Client: I have two sequences, each numbered sequentially from its first residue. The target is the transcriptional regulator CriR from Enterobacterales, possibly just one domain of it: MTEPLTLLIVEDETLLAEMHAEYIRHIPGFKQIWLAGNLAQARMMIDRFKPGLILLDNYLPDGKGITLLHELMQSRYPGGVVFTTAASDMETVAEAVT
The starting binder is a nanobody: QVQLQESGGGLVQPGGSLRLSCAASGDNFRITRAGWYRQAPGHQRELVAVKLSLVPGTYTESVKGRFTISRDNARKMVYLQMNSLKPEDTAVYYCNARAFVTEGGFTELLEYWGQGTQVTVSS

Folding the sequences together gives this model.
């Protein structure tokens, strides 16, 4: 399926989420970018919008991102998931989308 | 929704200065990228300056050293200080912003434009 890329950023740190969004905007192909600040919101947005790519942090206010990663793997979610840490995230995301 | 309103344009002599302001208003938004673009008659709109939250502003070559972009996040304001103005700077200047906007419990990155303010540098 050759639809435009859509991205969900799952990140509770406001400035880091802003930096991720602006870095991604320099990469062509992303038409819509959403933000979830916690796991509950991330689950709702994934269910509703079915993002093609999810940038997922592990440390969130309501739990660990690894739990959501496991849920997506169990359901064989068709979108990609990039599991991030604070230190190396943007180079990994750039390589995944280029 | 976010609305952008420019002000501070006008007529100025070469070598003079102007300060453009852009007021952002709306509910539940956070600007991630602020920018100024300009469009002269018969030309395409071009980027002049852009400012992210944590990095120095970047500028098109023809304005480097003369123009400075800044932001006041508390007041939701974006500024363009224009010094040493030249006739070539004559254009309509547009404020541009990308922002995270929250509506109905969902946050999306969206882009907004102002209506423009005229800057005229006449000899």
């Amino acid at each position: 399926m050759t639809e435009p890329l859509t991205l969900l950023i799952v990140e509770d740190e406001t400035l880091l989420a802003e930096m991720h969004a602006e870095y991604i905007r320099h990469i062509p192909g992303f038409k819509q970018i959403w933000l979830a600040g916690n796991l509950a919101q991330a689950r709702m947005m994934i269910d509703r919008f079915k993002p093609g790519l999810i940038l997922l942090d592990n440390y969130l206010p309501d739990g660990k991102g690894i739990t959501l990663l496991h849920e997506l793997m169990q359901s064989r979610y068709p979108g990609g998931v990039v599991f991030t840490t604070a230190a190396s995230d943007m180079e990994t995301v750039a390589e995944a989308v280029t | 929704q976010v609305q952008l309103q420019e002000s501070g344009g006008g007529l100025v002599q070469p070598g003079g200065s102007l300060r453009l302001s852009c007021a952002a208003s709306g509910d539940n938004f956070r600007i991630t990228r602020a920018g100024w673009y300009r469009q002269a008659p018969g030309h395409q709109r071009e980027l002049v300056a852009v400012k992210l939250s944590l990095v120095p502003g970047t500028y098109t070559e023809s304005v480097k050293g003369r123009f400075t972009i800044s932001r006041d996040n508390a007041r939701k304001m974006v500024y363009l200080q224009m010094n040493s103005l030249k006739p070539e700077d004559t254009a309509v200047y547009y404020c541009n912003a990308r922002a995270f906007v929250t509506e109905g419990g969902f946050t999306e990155l969206l882009e907004y434009w102002g209506q423009g303010t005229q800057v005229t540098v006449s000899s």
Where does the nanobody sit?

Consultant: It is modelled against a helix of the target running from Leu15 to Arg25, the neighbouring strand from Gln32 to Leu35, and a second helix around Met45, Arg48 and Phe49. The site mixes greasy patches with charges, notably the target's Glu18, Glu22 and Arg25. On the binder, CDR1 and CDR2 lie mostly over the first helix, while CDR3 reaches across to the strand and the second helix. Binder residues Thr107 and Leu109 pair with the target's Leu35 and Ile33 through backbone hydrogen bonds. The poses and the outcomes we discuss all come from computation; no experiment has checked any of them.

Client: Start in CDR3, with a double change: Arg98 to Lys and Thr107 to Asn. How does that variant compare with the starting design?

Consultant: It is predicted to weaken binding greatly, so the starting design remains the current lead. There, Arg98 forms a salt bridge with the target's Glu22 and lies against Arg25, despite the like charge, while Thr107 packs on Leu35 and pairs with its backbone. With both changes, the model finds no reliable placement. Lysine keeps the positive charge, so lost charge cannot be the explanation, and the pair does not show which change does the harm.

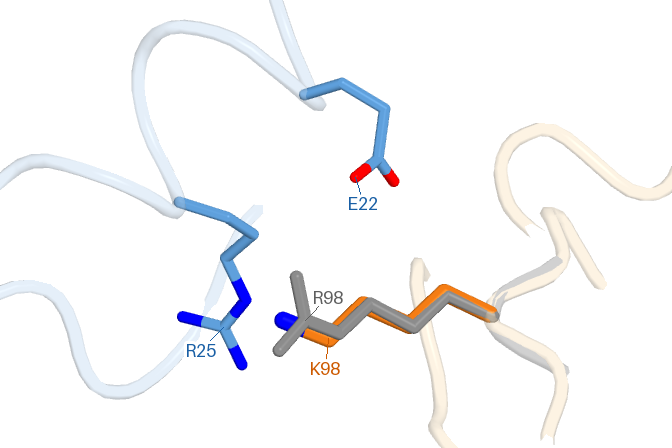
Arg98 to Lys, laid onto the earlier design's pose, with the target's Glu22 and Arg25; the old side chain is gray, the new one orange and the target blue. Throughout, dashed lines are the polar contacts of just the one model drawn; only those that persist from model to model count as bonds in the text.

Client: In CDR2, what happens with Leu54 to Phe?

Consultant: This change is predicted to leave binding about the same, and it is not carried forward. Leu54 packs on the target's Leu15 and Met19; Phe54 keeps Leu15 but loses Met19. Both side chains are greasy, which probably explains why the exchange costs so little.

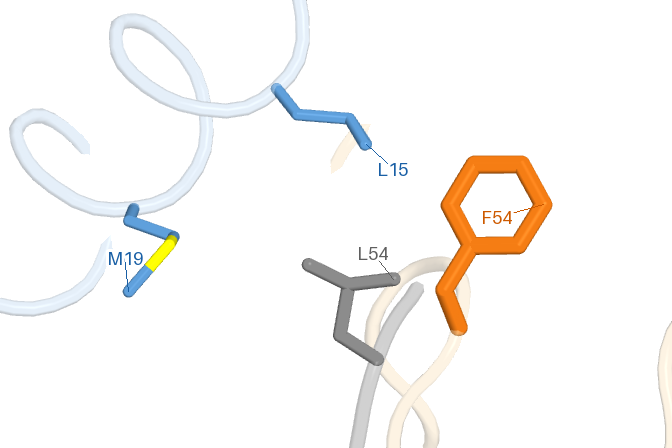
Leu54 to Phe, with the target's Leu15 and Met19.

Client: Ile31 in CDR1 could become Asn. Does the current lead tolerate that?

Consultant: No, the variant is predicted to weaken binding greatly, and the lead stays as it is. The contacts offer little explanation, since Ile31 only grazes the target's Glu18. With Asn31 the model no longer settles on a dependable pose. Swapping a greasy side chain for a polar one may disturb the loop itself, but that is a guess.

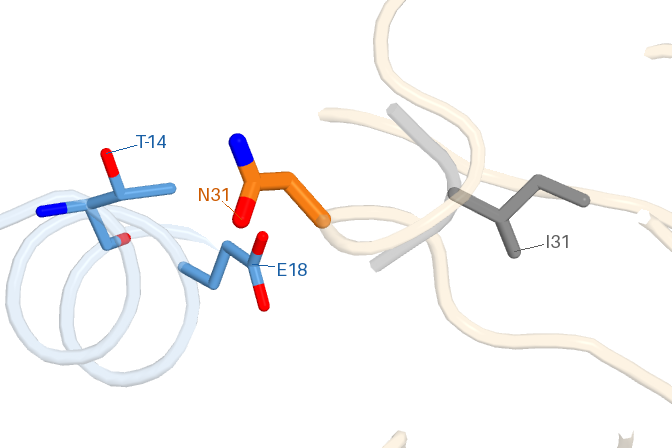
Ile31 to Asn, laid onto the earlier design's pose, with the target's Thr14 and Glu18.

Client: Next, two changes together: Asn28 to Gly in CDR1 and Phe100 to Trp in CDR3.

Consultant: Together they are predicted to strengthen binding by a large margin, and this variant becomes the current lead. Phe100 packs on the target's Ala17, Glu18, Ala21 and Leu35. Trp100 keeps all of these except Glu18 and adds Ile33. Elsewhere, Leu52 gains contact with Glu18 and Phe106 with Trp34, while Arg30 loses its salt bridge to Glu18. The larger aromatic ring plausibly suits this greasy patch. Residue 28 has no steady target contact as either Asn or Gly, though the two effects are not separated.

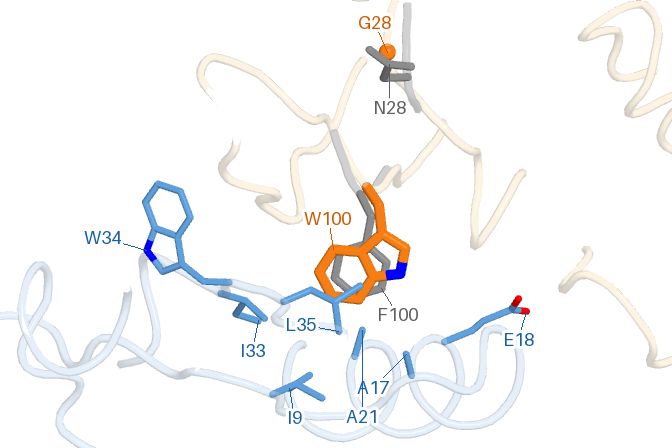
Phe100 to Trp and Asn28 to Gly, with the target's Ala17, Ala21, Ile33 and Leu35 among the residues drawn.

Client: Suppose Trp100 goes back to Phe and Phe106, also in CDR3, becomes Ile?

Consultant: That pair is predicted to weaken binding, so the lead keeps Trp100 and Phe106. Phe100 loses the target's Ile33. At 106, Phe packs on Trp34, Met45, Arg48 and Phe49, whereas Ile holds Met45 and Phe49, picks up Met44 and gives up Trp34 and Arg48. Both positions lose aromatic surface, a likely cost, but the blame cannot be divided.

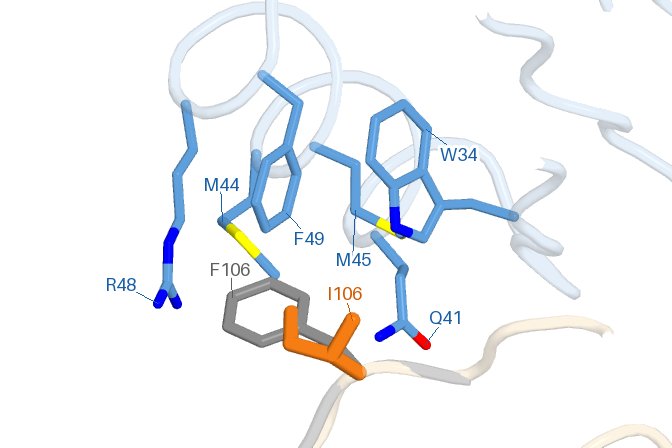
Phe106 to Ile, with the target's Trp34, Met44, Met45, Arg48 and Phe49 among the residues drawn.

Client: And Trp100 to Phe alongside Leu52 to Ile in CDR2?

Consultant: This variant, too, is predicted to weaken binding, and it is set aside. Ile52 keeps the target's Glu22 but loses Glu18; Phe100 regains Glu18 but loses Ile33. Arg30 recovers its salt bridge with Glu18 and Thr32 gains a hydrogen bond to Glu22, yet Ser53 loses its backbone hydrogen bond to Glu18 and Phe106 its contact with Trp34. The new polar contacts apparently do not make up for the losses, though neither change is tested alone.

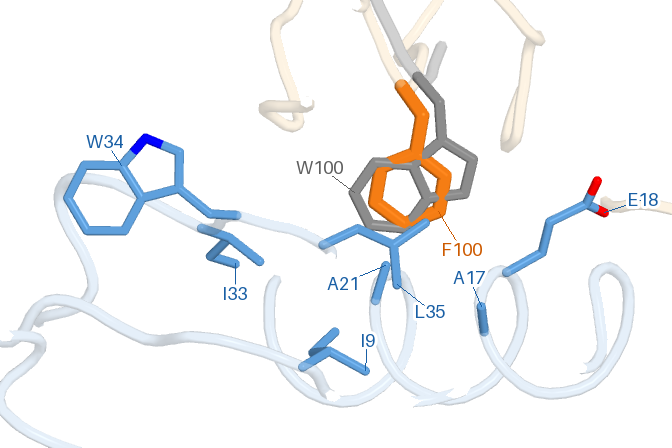
Trp100 to Phe, with the target's Ala17, Glu18, Ala21, Ile33 and Leu35 among the residues drawn.

Client: What about Ser53 to Asn in CDR2 combined with Phe106 to Leu?

Consultant: Binding is predicted to weaken greatly, and the current lead is unchanged. In it, Ser53 makes hydrogen bonds to the target's Glu18 through both its backbone and its side chain, and Phe106 covers Trp34, Met45, Arg48 and Phe49. The model loses confidence in the placement once both are replaced. Leucine is greasy but lacks the aromatic ring, and asparagine is polar but bulkier than serine; either could matter, and the pair does not tell us which.

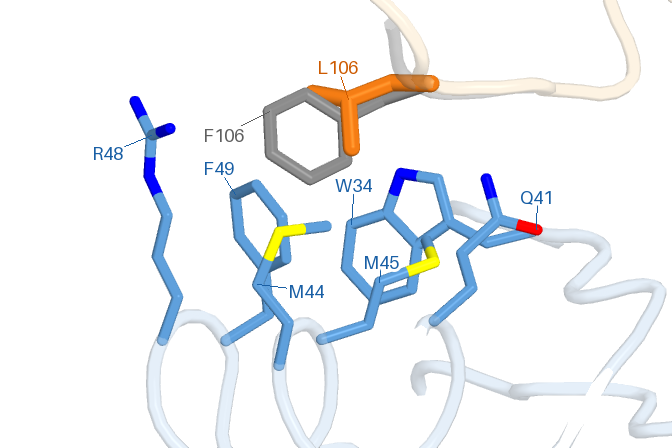
Phe106 to Leu, with the target's Trp34, Met45, Arg48 and Phe49 among the residues drawn.

Client: Then take position 53 by itself, with Ser53 to Asp.

Consultant: The single change is predicted to weaken binding, and Ser53 stays. Both hydrogen bonds to the target's Glu18 vanish, and Asp53 places a negative charge near that acid. Arg30 regains a salt bridge with Glu18, while Leu52 loses contact with it. Repulsion between two acids is the likely problem, and the recovered salt bridge does not offset it.

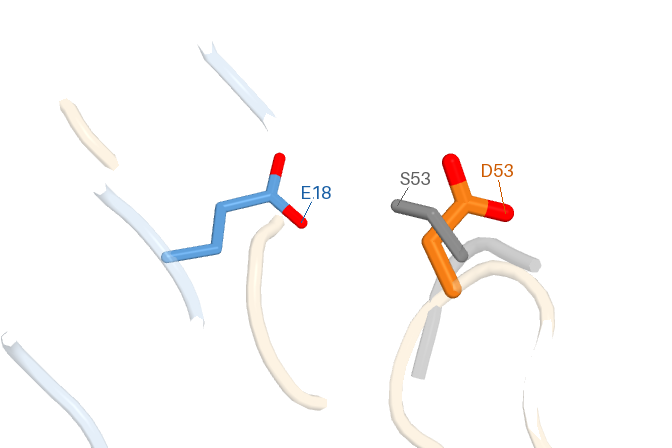
Ser53 to Asp, with the target's Glu18.

Client: Arg30 to Pro in CDR1, with Trp100 to Leu?

Consultant: That double change is predicted to weaken binding greatly, so neither part is kept. In the lead, Arg30 packs on the target's Thr14, and Trp100 on Ala17, Ala21, Ile33 and Leu35. The variant has no trustworthy pose. Leucine is greasy but smaller than tryptophan and not aromatic, which may leave the patch poorly filled; the part played by Pro30 remains unknown.

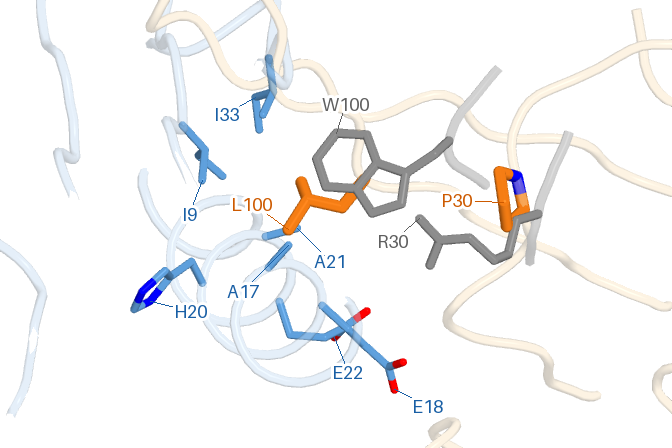
Trp100 to Leu and Arg30 to Pro, laid onto the earlier design's pose, with the target's Ala17, Ala21, Glu22 and Ile33 among the residues drawn.

Client: Back to position 98, this time Arg98 to Phe alone.

Consultant: This one is predicted to strengthen binding, and it becomes the current lead. Phe98 gives up the salt bridge with the target's Glu22 but still packs on Arg25, now without placing a like charge beside it. Arg33 moves into contact with Arg25, bringing a like charge of its own. Relief of the repulsion at 98 may help, along with the aromatic ring lying against Arg25.

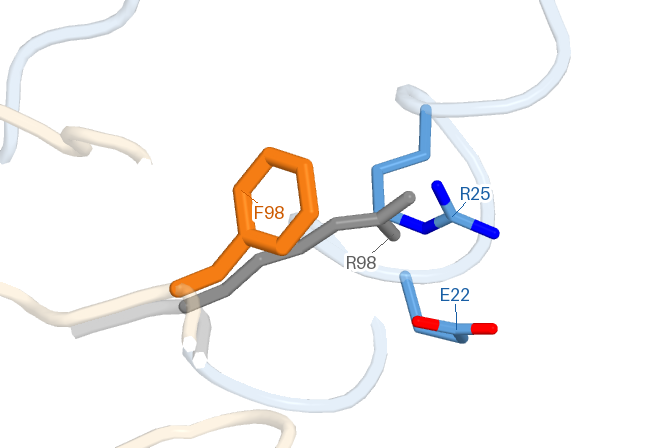
Arg98 to Phe, with the target's Glu22 and Arg25.

Client: With Phe98 in place, how do Thr32 to Arg in CDR1 and Phe106 to Glu fare together?

Consultant: Poorly: the pair is predicted to weaken binding greatly, and the lead stands. Thr32 packs on the target's Glu18, while Phe106 lies among Trp34, Met44, Met45, Arg48 and Phe49. No credible pose survives the two changes. A charged glutamate is a poor match for a largely greasy pocket, which is a probable cause, but Arg32 is not cleared of blame.

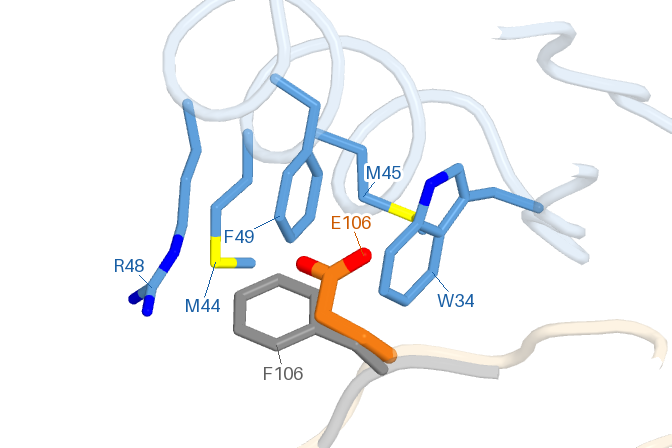
Phe106 to Glu, laid onto the earlier design's pose, with the target's Trp34, Met44, Met45, Arg48 and Phe49.

Client: Ser53 to Ala and Trp100 to Tyr?

Consultant: This combination is also predicted to weaken binding greatly, leaving the lead as it was. Ala53 has no side chain able to hydrogen-bond to the target's Glu18. Trp100, which now touches Ile9 as well as Ala17, Ala21, Ile33 and Leu35, gives way to a smaller, more polar ring. Either loss could hurt, but the model offers no firm pose from which to judge them.

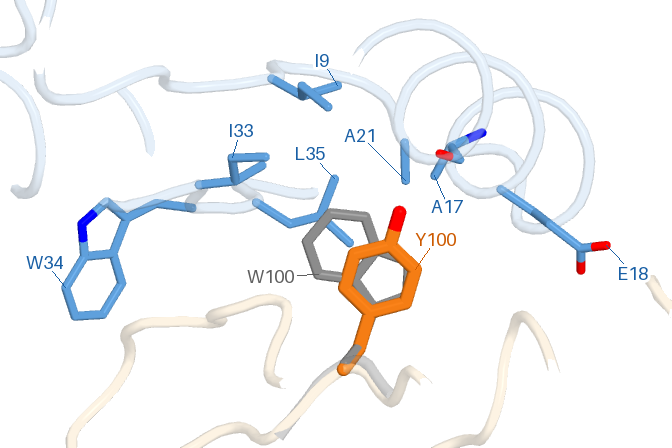
Trp100 to Tyr, laid onto the earlier design's pose, with the target's Ile9, Ala17, Ala21, Ile33 and Leu35 among the residues drawn.

Client: Now two lysines: Arg30 to Lys and Thr107 to Lys.

Consultant: They are predicted to weaken binding, and the lead does not change. The contacts hardly say why. Lys30 still packs on the target's Thr14, and Lys107 keeps both its packing on Leu35 and the backbone pairing there. The one recorded loss is Leu109's contact with Ala21. Which lysine is responsible stays open.

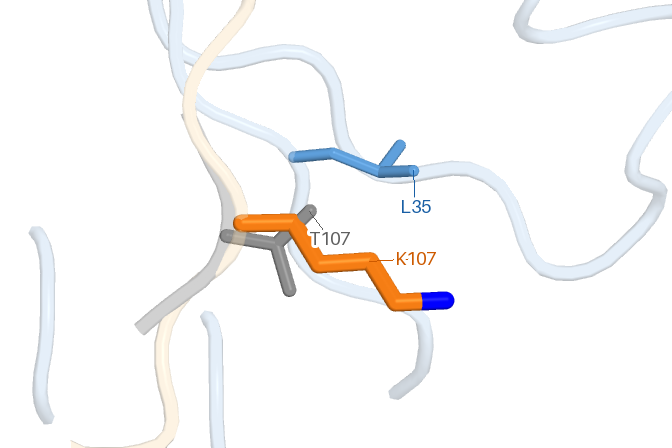
Thr107 to Lys, with the target's Leu35.

Client: Leu54 to Phe again, now on the current lead?

Consultant: Once more, the change is predicted to make no real difference, and Leu54 is retained. Phe54 adds the target's Glu18 and Met19 to the existing contact with Leu15, while Phe106 loses Met44. Extra contacts here seem to buy nothing; another greasy side chain is simply tolerated.

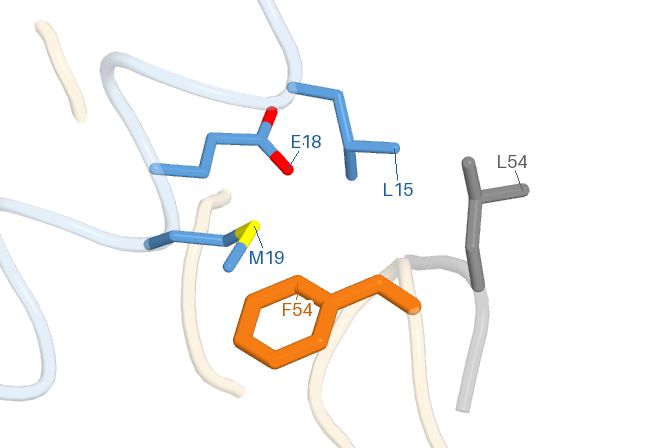
Leu54 to Phe, with the target's Leu15, Glu18 and Met19.

Client: Glu108 in CDR3 to Pro, as a single change?

Consultant: It is predicted to weaken binding greatly, so Glu108 remains. The contacts do not account for so large a drop: Pro108 still packs on the target's Trp34, Trp100 gains contact with Trp34, and only Leu109's touch on Ala21 disappears. Proline stiffens the backbone, which may not suit this part of the loop.

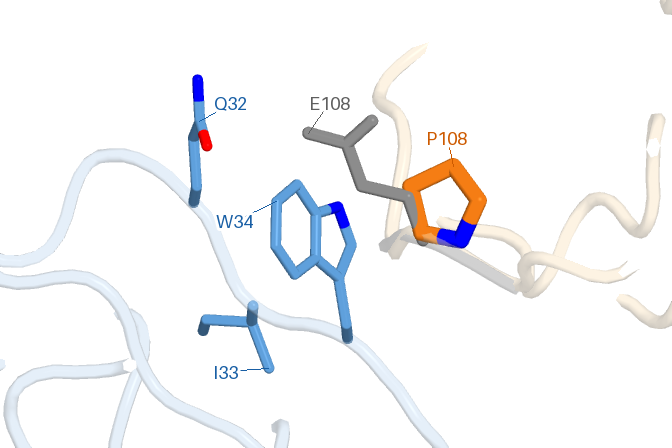
Glu108 to Pro, with the target's Gln32, Ile33 and Trp34.

Client: Would Ser53 to Lys do better, given the acid opposite?

Consultant: No, it is predicted to weaken binding, and the lead keeps Ser53. Lys53 loses both hydrogen bonds to the target's Glu18 and makes only fleeting contact with Thr14 and Glu18. The opposite charge evidently does not replace what the small serine provides.

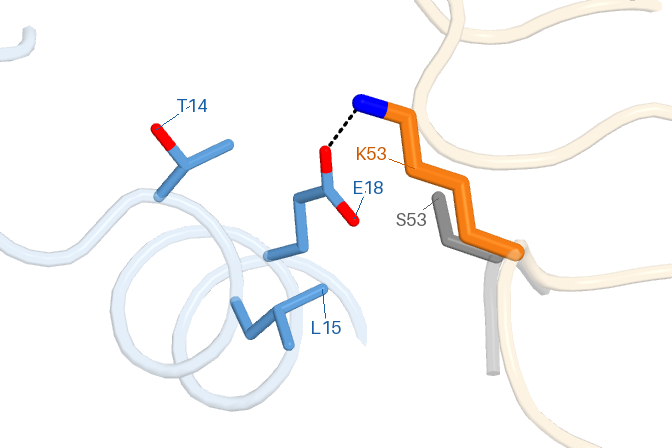
Ser53 to Lys, with the target's Thr14, Leu15 and Glu18.

Client: Phe106 to Tyr?

Consultant: Binding is predicted to hold steady, with no gain to carry forward. Tyr106 keeps the target's Trp34, Met45, Arg48 and Phe49, losing only Met44. Retaining the aromatic ring probably matters more here than the added hydroxyl.

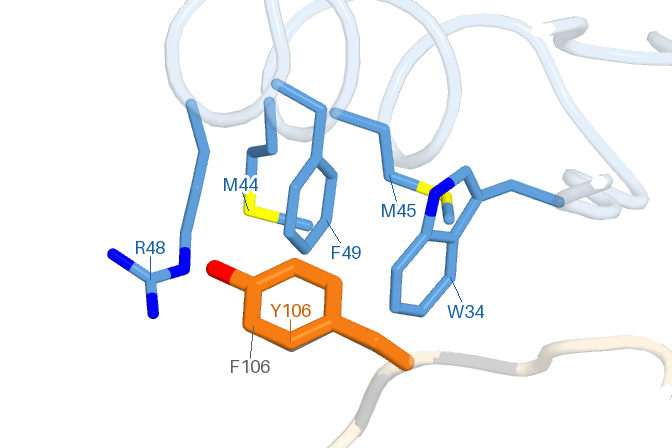
Phe106 to Tyr, with the target's Trp34, Met44, Met45, Arg48 and Phe49.

Client: And Arg33 to Pro in CDR1 with Glu108 to Asp?

Consultant: The two together are predicted to weaken binding greatly, and the lead is kept. Arg33 forms a salt bridge with the target's Glu22 and packs on Arg25 despite the like charge; Glu108 packs on Trp34. The variant yields no pose worth trusting. Proline cannot supply arginine's charge, a plausible cause, but the shorter acid at 108 may contribute.

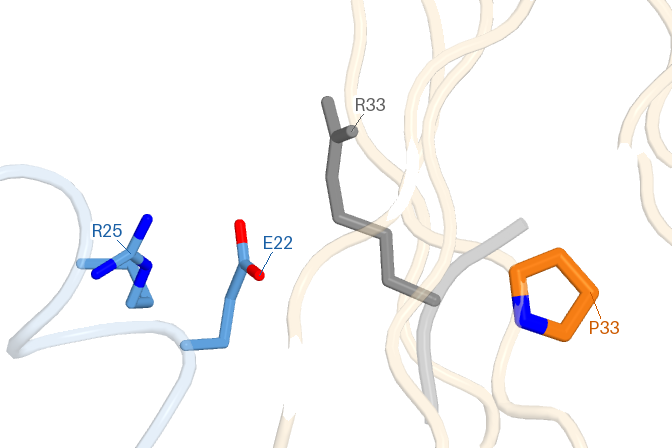
Arg33 to Pro, with the target's Glu22 and Arg25.

Client: So which design stands at the end?

Consultant: The one carrying Asn28 to Gly, Phe100 to Trp and Arg98 to Phe. It is predicted to bind far more strongly than the starting design, though its modelled interface earns only moderate confidence. Its sequence is: QVQLQESGGGLVQPGGSLRLSCAASGDGFRITRAGWYRQAPGHQRELVAVKLSLVPGTYTESVKGRFTISRDNARKMVYLQMNSLKPEDTAVYYCNAFAWVTEGGFTELLEYWGQGTQVTVSS

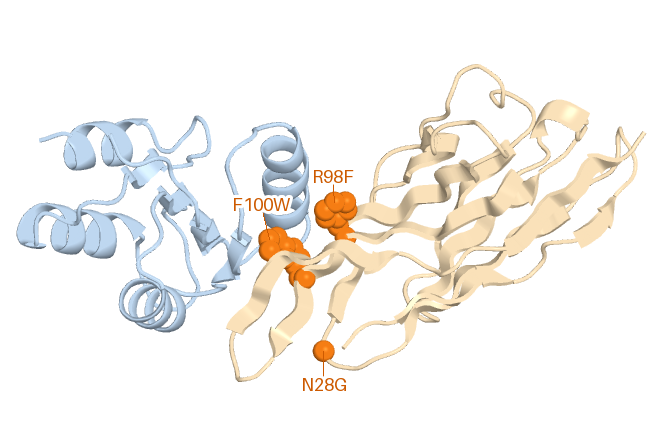
The whole final complex, with the target in pale blue, the binder in pale orange and the side chains that differ from the start as orange spheres.

Client: What does this target want from a binder?

Consultant: The predictions favor a CDR3 that puts large aromatic side chains on the greasy surface. At 100, Trp is preferred over the target's Ala17, Ala21, Ile33 and Leu35; every variant with Phe, Leu or Tyr there does worse, though always alongside a second change. At 106, Phe and Tyr serve equally well against Trp34, Met45, Arg48 and Phe49, while Ile, Leu and Glu appear only in weaker pairs. At 98, Phe against Arg25 is favored over Arg.

Position 53 calls for a small serine that hydrogen-bonds to the target's Glu18. Asp and Lys each weaken binding alone, so neither charge is a substitute. Position 54 needs something greasy near Leu15, and Leu or Phe will do. Keeping Arg33 near Glu22 looks sensible, but its replacement is never tested alone.

Avoid Pro at 108 and Asn at 31, even though the contacts explain neither result well. It is also prudent to leave the backbone pairing of Thr107 and Leu109 with the target's strand undisturbed: both variants altering Thr107 are weaker, but each carries another change.